The site on this GNAT superfamily N-acetyltransferase from Niveibacterium poses a mixed chemical problem. It combines a helix rich in basic side chains, loops with exposed backbone, and a strand near the N-terminus, so a nanobody faces charged, polar and nonpolar groups at close quarters. All structures and outcomes here are computed: each verdict rests on a prediction model's score for the interface, with no assay behind it.

Target sequence: MLHIRLMTPGDLDPVFDLQCRAHTPDYHESRAALASRFERGRQSCFVAELGHRAVAYLLAHPWAGPPPILHHALPKLVMPDHLFLHDLAVLPEARGAGAAAALISALEKHCRRAGFGEIRLVALVDAVSFWQRRGWKPLGGVTLDRSYGVGARLKTRAVGG

Starting nanobody: QVQLVESGGGLVQAGGSLRLSCAASGFTLSDYNPYWYRQAPGKEREWVAAIFPLDGITRYADSVKGRFTISRDNAKNTVYLQMNSLKPEDTAVYYCNVEDFKNYVNSPEYWGQGTQVTVSA

The two are predicted to dock like this:
């Protein structure tokens, strides 16, 4: 019943609405900011469906250097060397159905097939343990932009392949 | 029937070039991410190159970067690997692989039978 598929341009409006329902207002990004990341990561953004309804999404894109500034459109990319997981959101009523794990698994497959060795993300203070349990480890030596908030931590996970 | 057929392999001296082709039949290549892998005797199969059409990105293993170029021709339904400045270490069976990027999880991927490349010193 749970289906994972590649995100399409037609999903941007549903994903924008889903973001508003799944995240607190401080982390609601404009449609343009979300679209910028989708366009960069056309091969690495996924939707989870239950009964043909979108209930979760994962936005990730090729990247290089420090994490991008939240809420801003992405600048031009020069020679990416990892995937950056920007956002993972699951509707409250769909939590516990395994959507997050399935979305992460799809991203890991793409990471391997694209020859990237790692997936990086910024764990917000309330999500640090969530990502630690899934094997993401601290990546030090980087000062995060203030848009991520106090207590956010840059994390990485090696993906073999 | 769905099929991938590699060709263009052979024996070449170090420093030389070869162009591998992978002809697809039974499906439309533009709906897929094409890949090249290789397997040397006694070694595990290794990833060589990929195209991600939706991102417009090509990716290469460090060992071939700058020497190999993956490309495709949708009109001919064919993927290519241009291999320049070949080294004895490039000796392997080269495999074409494609993966459907539009469909749901567990969509099939397809593999060719492989073409031998031998680079003599």

Numbering is sequential along each chain, rather than by an antibody scheme. At the start, the binder's Tyr35, Tyr37, Trp47, Asn97, Glu99 and Glu109 surround the target's Arg113. CDR2 covers target residues Arg42, Gln43 and Ala114, and CDR3 reaches Ile4. Each mutant is made from the running best and compared with it.

## Mutant 1: position 105

Val105→Asp, in CDR3, is superior by the score and becomes the running best. Valine only packs against the target's Ile4. Aspartate keeps that contact, lies against His3, and hydrogen-bonds to both His3 and the Ile4 backbone. The binder's Asn103 also engages His3, and Lys102 pairs its backbone with the target's Leu6. A polar side chain seems to help CDR3 settle along this strand.

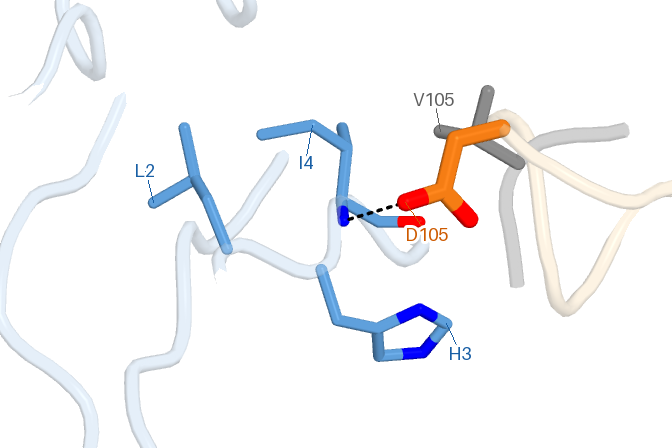
Val105→Asp beside target Leu2, His3 and Ile4, with the old side chain gray, the new one orange and target residues blue. Throughout, dashed lines are the polar contacts of just the one model drawn; the text follows the consensus of the predictions, so the two can differ.

## Mutant 2: positions 35 and 105

Tyr35→Trp in CDR1, together with Asp105→Ser in CDR3, is far inferior by the score. The model cannot place this binder with confidence. Tryptophan may crowd the target's Arg113, where tyrosine packed, or serine may fail to replace aspartate's bonds to His3 and Ile4. The two effects cannot be separated.

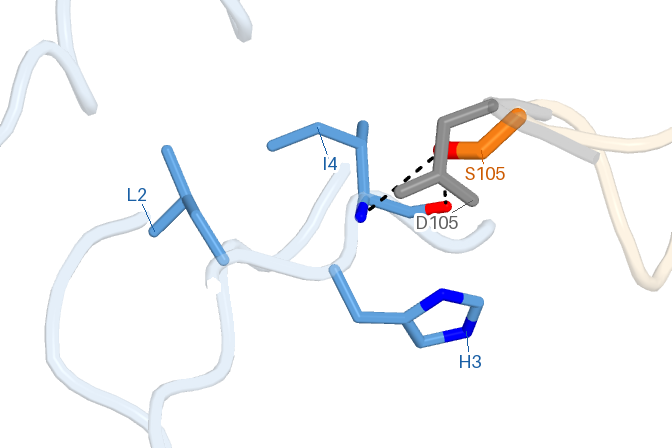
Asp105→Ser near target Leu2, His3 and Ile4.

## Mutant 3: positions 101 and 104

The CDR3 pair Phe101→Trp and Tyr104→Phe also proves far inferior. Residue 101 still rests on the target's Leu6. Residue 104 keeps Phe46 and Lys109 but loses Ala106 and its backbone bond to Ile4, while the binder's Lys102 loses its backbone bond to Leu6. Either conservative-looking substitution could be pulling the loop off the strand.

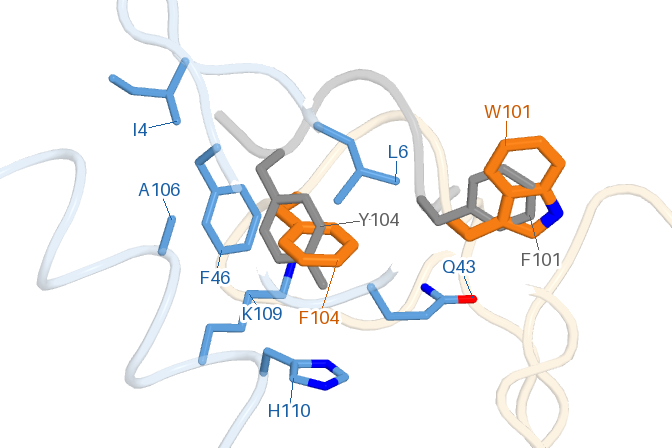
Tyr104→Phe and Phe101→Trp among target Ile4, Leu6, Phe46 and Lys109.

## Mutant 4: position 55

With Asp55→Ile in CDR2, the design is far inferior by the score. Aspartate hydrogen-bonds to the backbone of the target's Arg42 and Gln43, whereas isoleucine merely packs on Arg42. Further away, CDR3 loses hydrogen bonds to His3 and Ile4. A branched hydrocarbon probably sits badly against this polar loop and disturbs the wider fit.

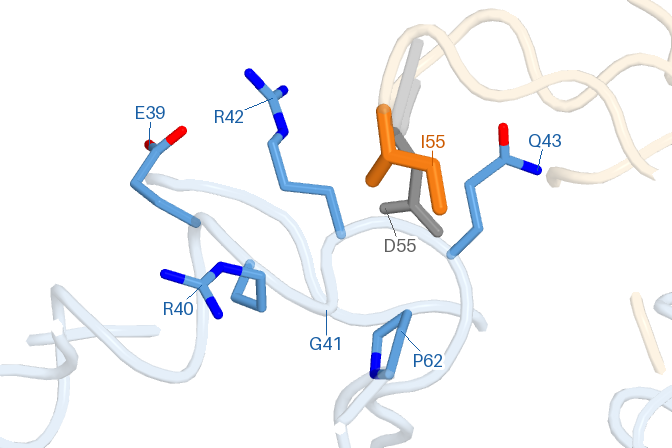
Asp55→Ile beside the target stretch from Glu39 to Gln43.

## Mutant 5: positions 33, 52 and 59

Combining Asn33→Thr in CDR1 with Phe52→Tyr and Arg59→Val in CDR2 gives a far inferior mutant, with no reliable docking arrangement. Previously, Asn33 bonded to the target's Gln43, Phe52 packed on Gln43, His110 and Ala114, and Arg59 bonded to the backbone of Ala114 and Gly115. Valine cannot make those side-chain bonds, but any of the three substitutions could be responsible.

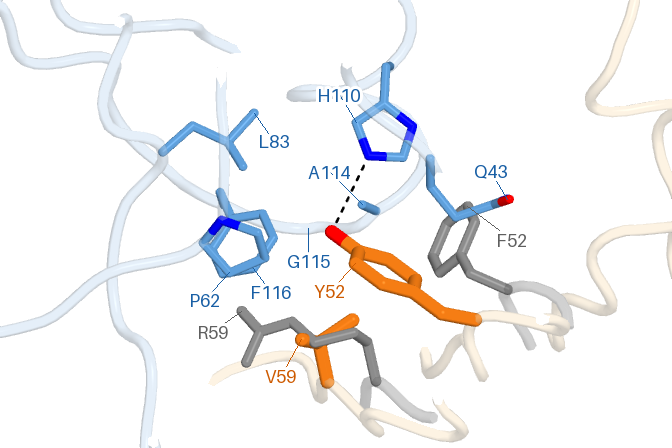
Phe52→Tyr and Arg59→Val near target Gln43, His110, Ala114 and Phe116.

## Mutant 6: position 104

By the score, Tyr104→Ile in CDR3 is inferior. Isoleucine packs on the target's Ile4, Arg5 and Phe46, giving up tyrosine's contacts with Ala106 and Lys109 and the backbone bond to Ile4. Neighbouring binder residues lose their hold on Leu6 and a hydrogen bond to His3. The new packing apparently comes at the cost of the loop's alignment.

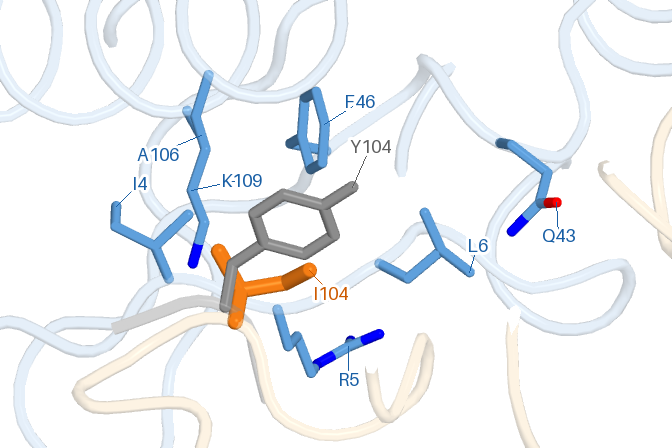
Tyr104→Ile among target Ile4, Arg5, Phe46, Ala106 and Lys109.

## Mutant 7: position 54

Leu54→Trp, a single substitution in CDR2, is far inferior, and the predicted placement becomes uncertain. Leucine packs on the target's Arg42 and Gln43, with its backbone bonded to Gln43. There may be no room for an indole there, though no dependable structure shows a clash.

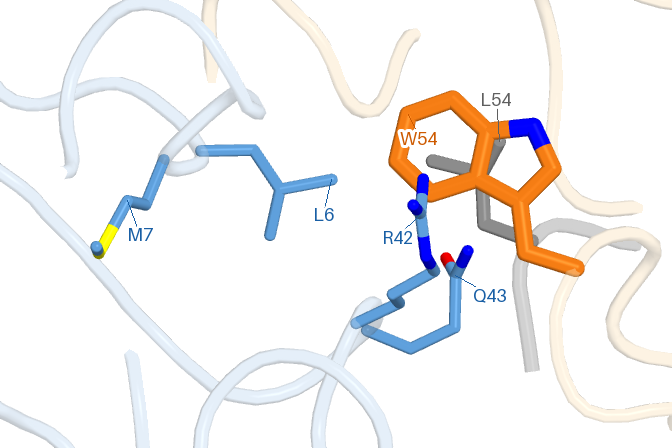
Leu54→Trp near target Leu6, Met7, Arg42 and Gln43.

## Mutant 8: positions 52 and 59

The score puts the CDR2 pair Phe52→Gln and Arg59→Phe far below the running best. Again no trustworthy complex emerges. The mutant removes both the ring lying on the target's His110 and Ala114 and the guanidinium bonding to nearby backbone. As in mutant 5, these two positions change together, so their individual importance stays open.

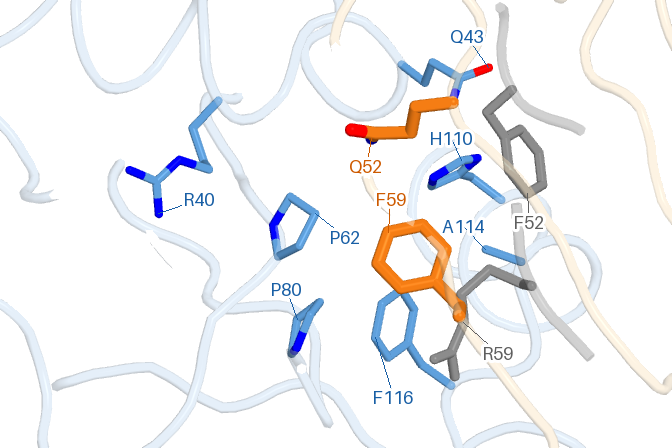
Arg59→Phe and Phe52→Gln near target Gln43, His110, Ala114 and Phe116.

## Mutant 9: position 105

Asp105→Gln in CDR3 is about level by the score, so aspartate stays. Glutamine still bonds to the target's His3 and the Ile4 backbone, and also reaches the Leu2 backbone. That may offset the loss of the binder's Asn103 contacts with His3 and Tyr104 backbone bond to Ile4. Hydrogen bonding, more than negative charge, seems to be what this position needs.

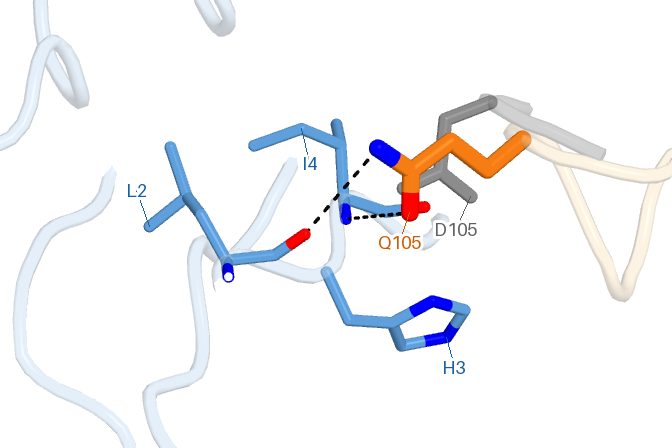
Asp105→Gln beside target Leu2, His3 and Ile4.

## Mutant 10: positions 100 and 104

Asp100→Glu with Tyr104→Val, both in CDR3, is superior by the score, and both are carried forward. Residue 100 has no consistent target contact before or after. Valine packs on the target's Ile4, Arg5, Phe46 and Ala106 and, unlike isoleucine, preserves the backbone bond to Ile4. It may fit without displacing the loop, although an indirect contribution from Glu100 cannot be excluded.

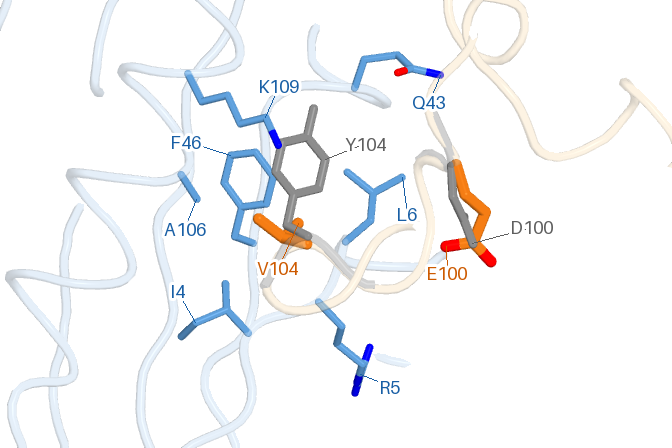
Tyr104→Val and Asp100→Glu, with target Ile4, Arg5, Phe46 and Ala106.

## Mutant 11: positions 101 and 102

Phe101→Tyr plus Lys102→Ala in CDR3 leaves the score essentially unchanged, and neither is kept. Tyrosine packs on the target's Leu6 as phenylalanine does, and alanine retains the backbone bond to that residue. Position 102 evidently works through its main chain, which would explain why lysine is dispensable.

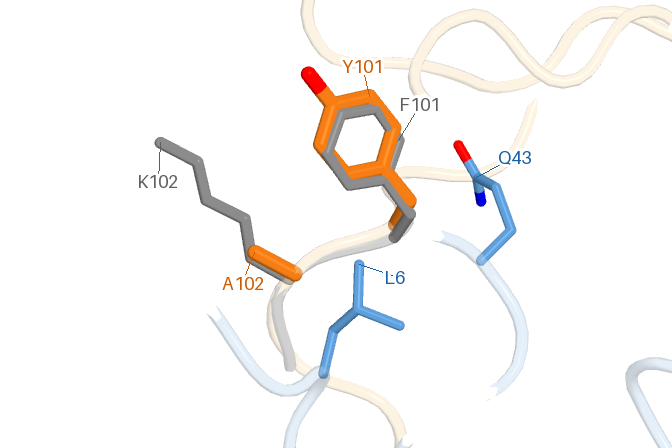
Lys102→Ala and Phe101→Tyr near target Leu6 and Gln43.

## Mutant 12: positions 55, 104 and 105

Asp55→Tyr in CDR2, with Val104→Tyr and Asp105→Thr in CDR3, comes out far inferior. The binder docks differently. Tyr55 leaves the target's Arg42 and Gln43 for Pro62, His110, Ala114 and Phe116. Tyr104 moves to His110, and Thr105 finds no steady partner. Abandoning the N-terminal strand probably outweighs the new contacts, but no single substitution can be blamed.

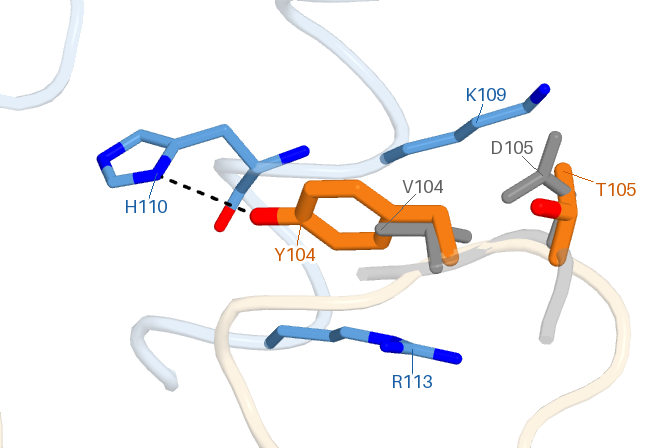
Val104→Tyr and Asp105→Thr near target Lys109, His110 and Arg113, with the old binder laid onto the new pose.

## Mutant 13: position 59

Arg59→Lys in CDR2 is inferior by the score. Lysine keeps the charge and still packs on the target's Ala114 and Phe116, but the hydrogen bonds to the Ala114 and Gly115 backbone disappear. Arginine's longer reach and broad guanidinium are probably better suited to the carbonyls at the end of this helix.

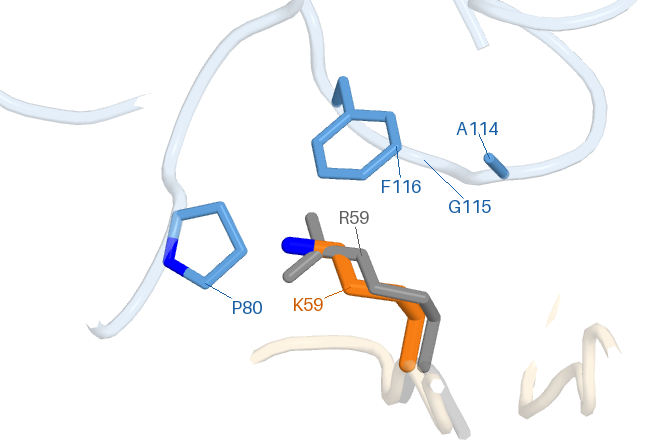
Arg59→Lys near target Pro80, Ala114, Gly115 and Phe116.

## Mutant 14: position 54

For Leu54→Asn in CDR2 the score is about even, and leucine remains. Asparagine trades packing on the target's Gln43 for a hydrogen bond to the Arg42 backbone, while the binder's Asp55 loses its own bond to that backbone. Set beside the tryptophan result, this suggests that size matters more than polarity here.

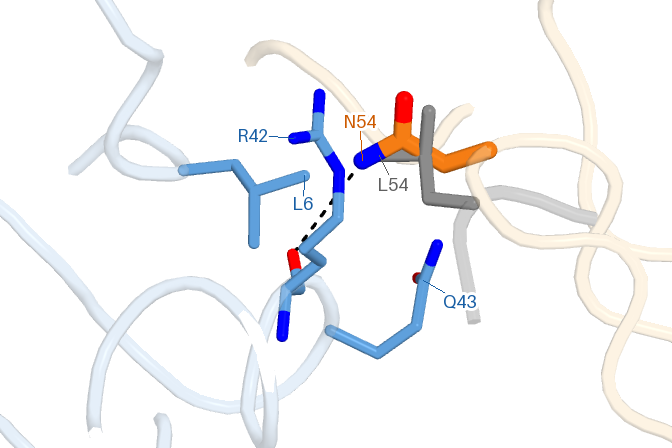
Leu54→Asn near target Leu6, Arg42 and Gln43.

## Mutant 15: position 35

Tyr35→Leu in CDR1 is comparable to the running best and is not adopted. Leucine still packs on the target's Arg113. The framework's Tyr37 loses its hydrogen bond to that arginine, but the binder's Phe52 and Glu99 now pack against it, perhaps compensating. An aromatic ring appears unnecessary at position 35.

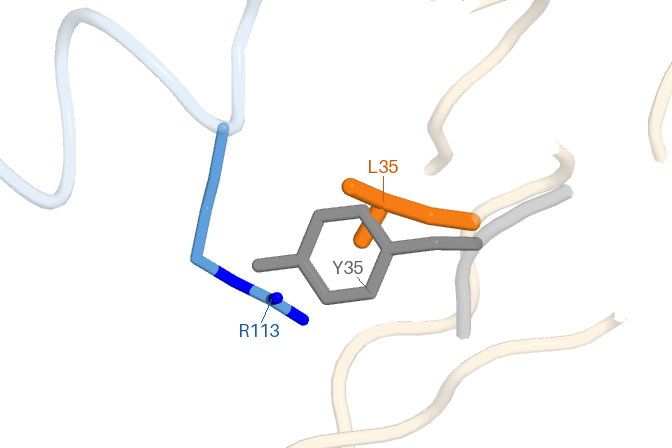
Tyr35→Leu against target Arg113.

## Mutant 16: positions 57, 102 and 106

Ile57→Leu in CDR2, with Lys102→Val and Asn106→Asp in CDR3, is superior by the score, and all three are kept. Isoleucine only grazes the target's Pro62, whereas leucine packs on Phe116. Val102 maintains the backbone bond to Leu6, and residue 106 still has no regular contact. The binder's Leu54 and Phe101 gain contacts with Gln43, while Asp55 loses its bond to the Arg42 backbone. Better packing, a strand-friendly valine or a more negative charge beside a basic site could each contribute.

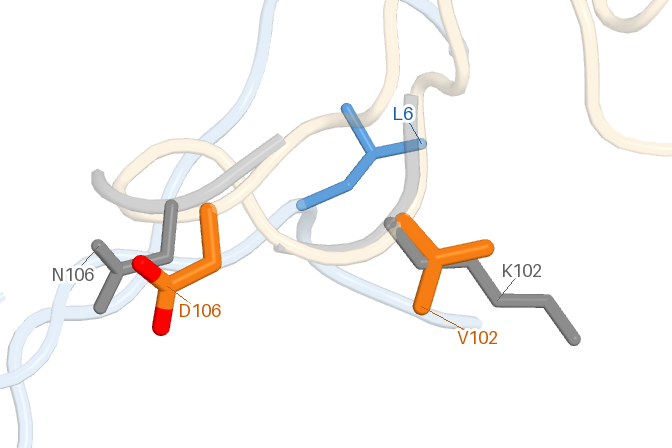
Lys102→Val and Asn106→Asp, with target Leu6.

## What the predictions favor

Mutant 16 is the overall best, far superior to the start by the score and with a confidently predicted interface. It carries Ile57→Leu, Asp100→Glu, Lys102→Val, Tyr104→Val, Val105→Asp and Asn106→Asp.

Final nanobody: QVQLVESGGGLVQAGGSLRLSCAASGFTLSDYNPYWYRQAPGKEREWVAAIFPLDGLTRYADSVKGRFTISRDNAKNTVYLQMNSLKPEDTAVYYCNVEEFVNVDDSPEYWGQGTQVTVSA

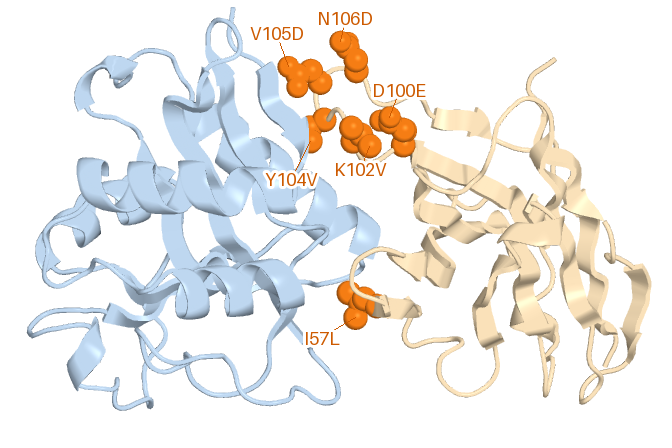
The whole final complex, with the target pale blue, the binder pale orange and side chains that differ from the start as orange spheres.

The predictions favor a CDR3 laid along the target's N-terminal strand, with binder positions 102 and 104 pairing their backbones with Leu6 and Ile4. Position 105 suits a hydrogen-bonding side chain such as aspartate or glutamine. The best design has a compact valine at 104, an aromatic ring at 101, and Asn103 against His3.

At the helix, the target's Arg113 is met by binder Tyr37, Trp47, Asn97 and the acidic Glu99 and Glu109, none of which is varied here, and by tyrosine or leucine at 35. In CDR2, the predictions favor arginine at 59, aspartate at 55 and a medium-sized residue at 54, with Phe52 and Leu57 supplying nonpolar packing in the best design.

The clearest things to avoid are tryptophan at 54, isoleucine at 55 or 104, and lysine at 59. Added bulk at 35 or 101 and joint replacement of 52 and 59 are also suspect, though that evidence comes only from combined substitutions.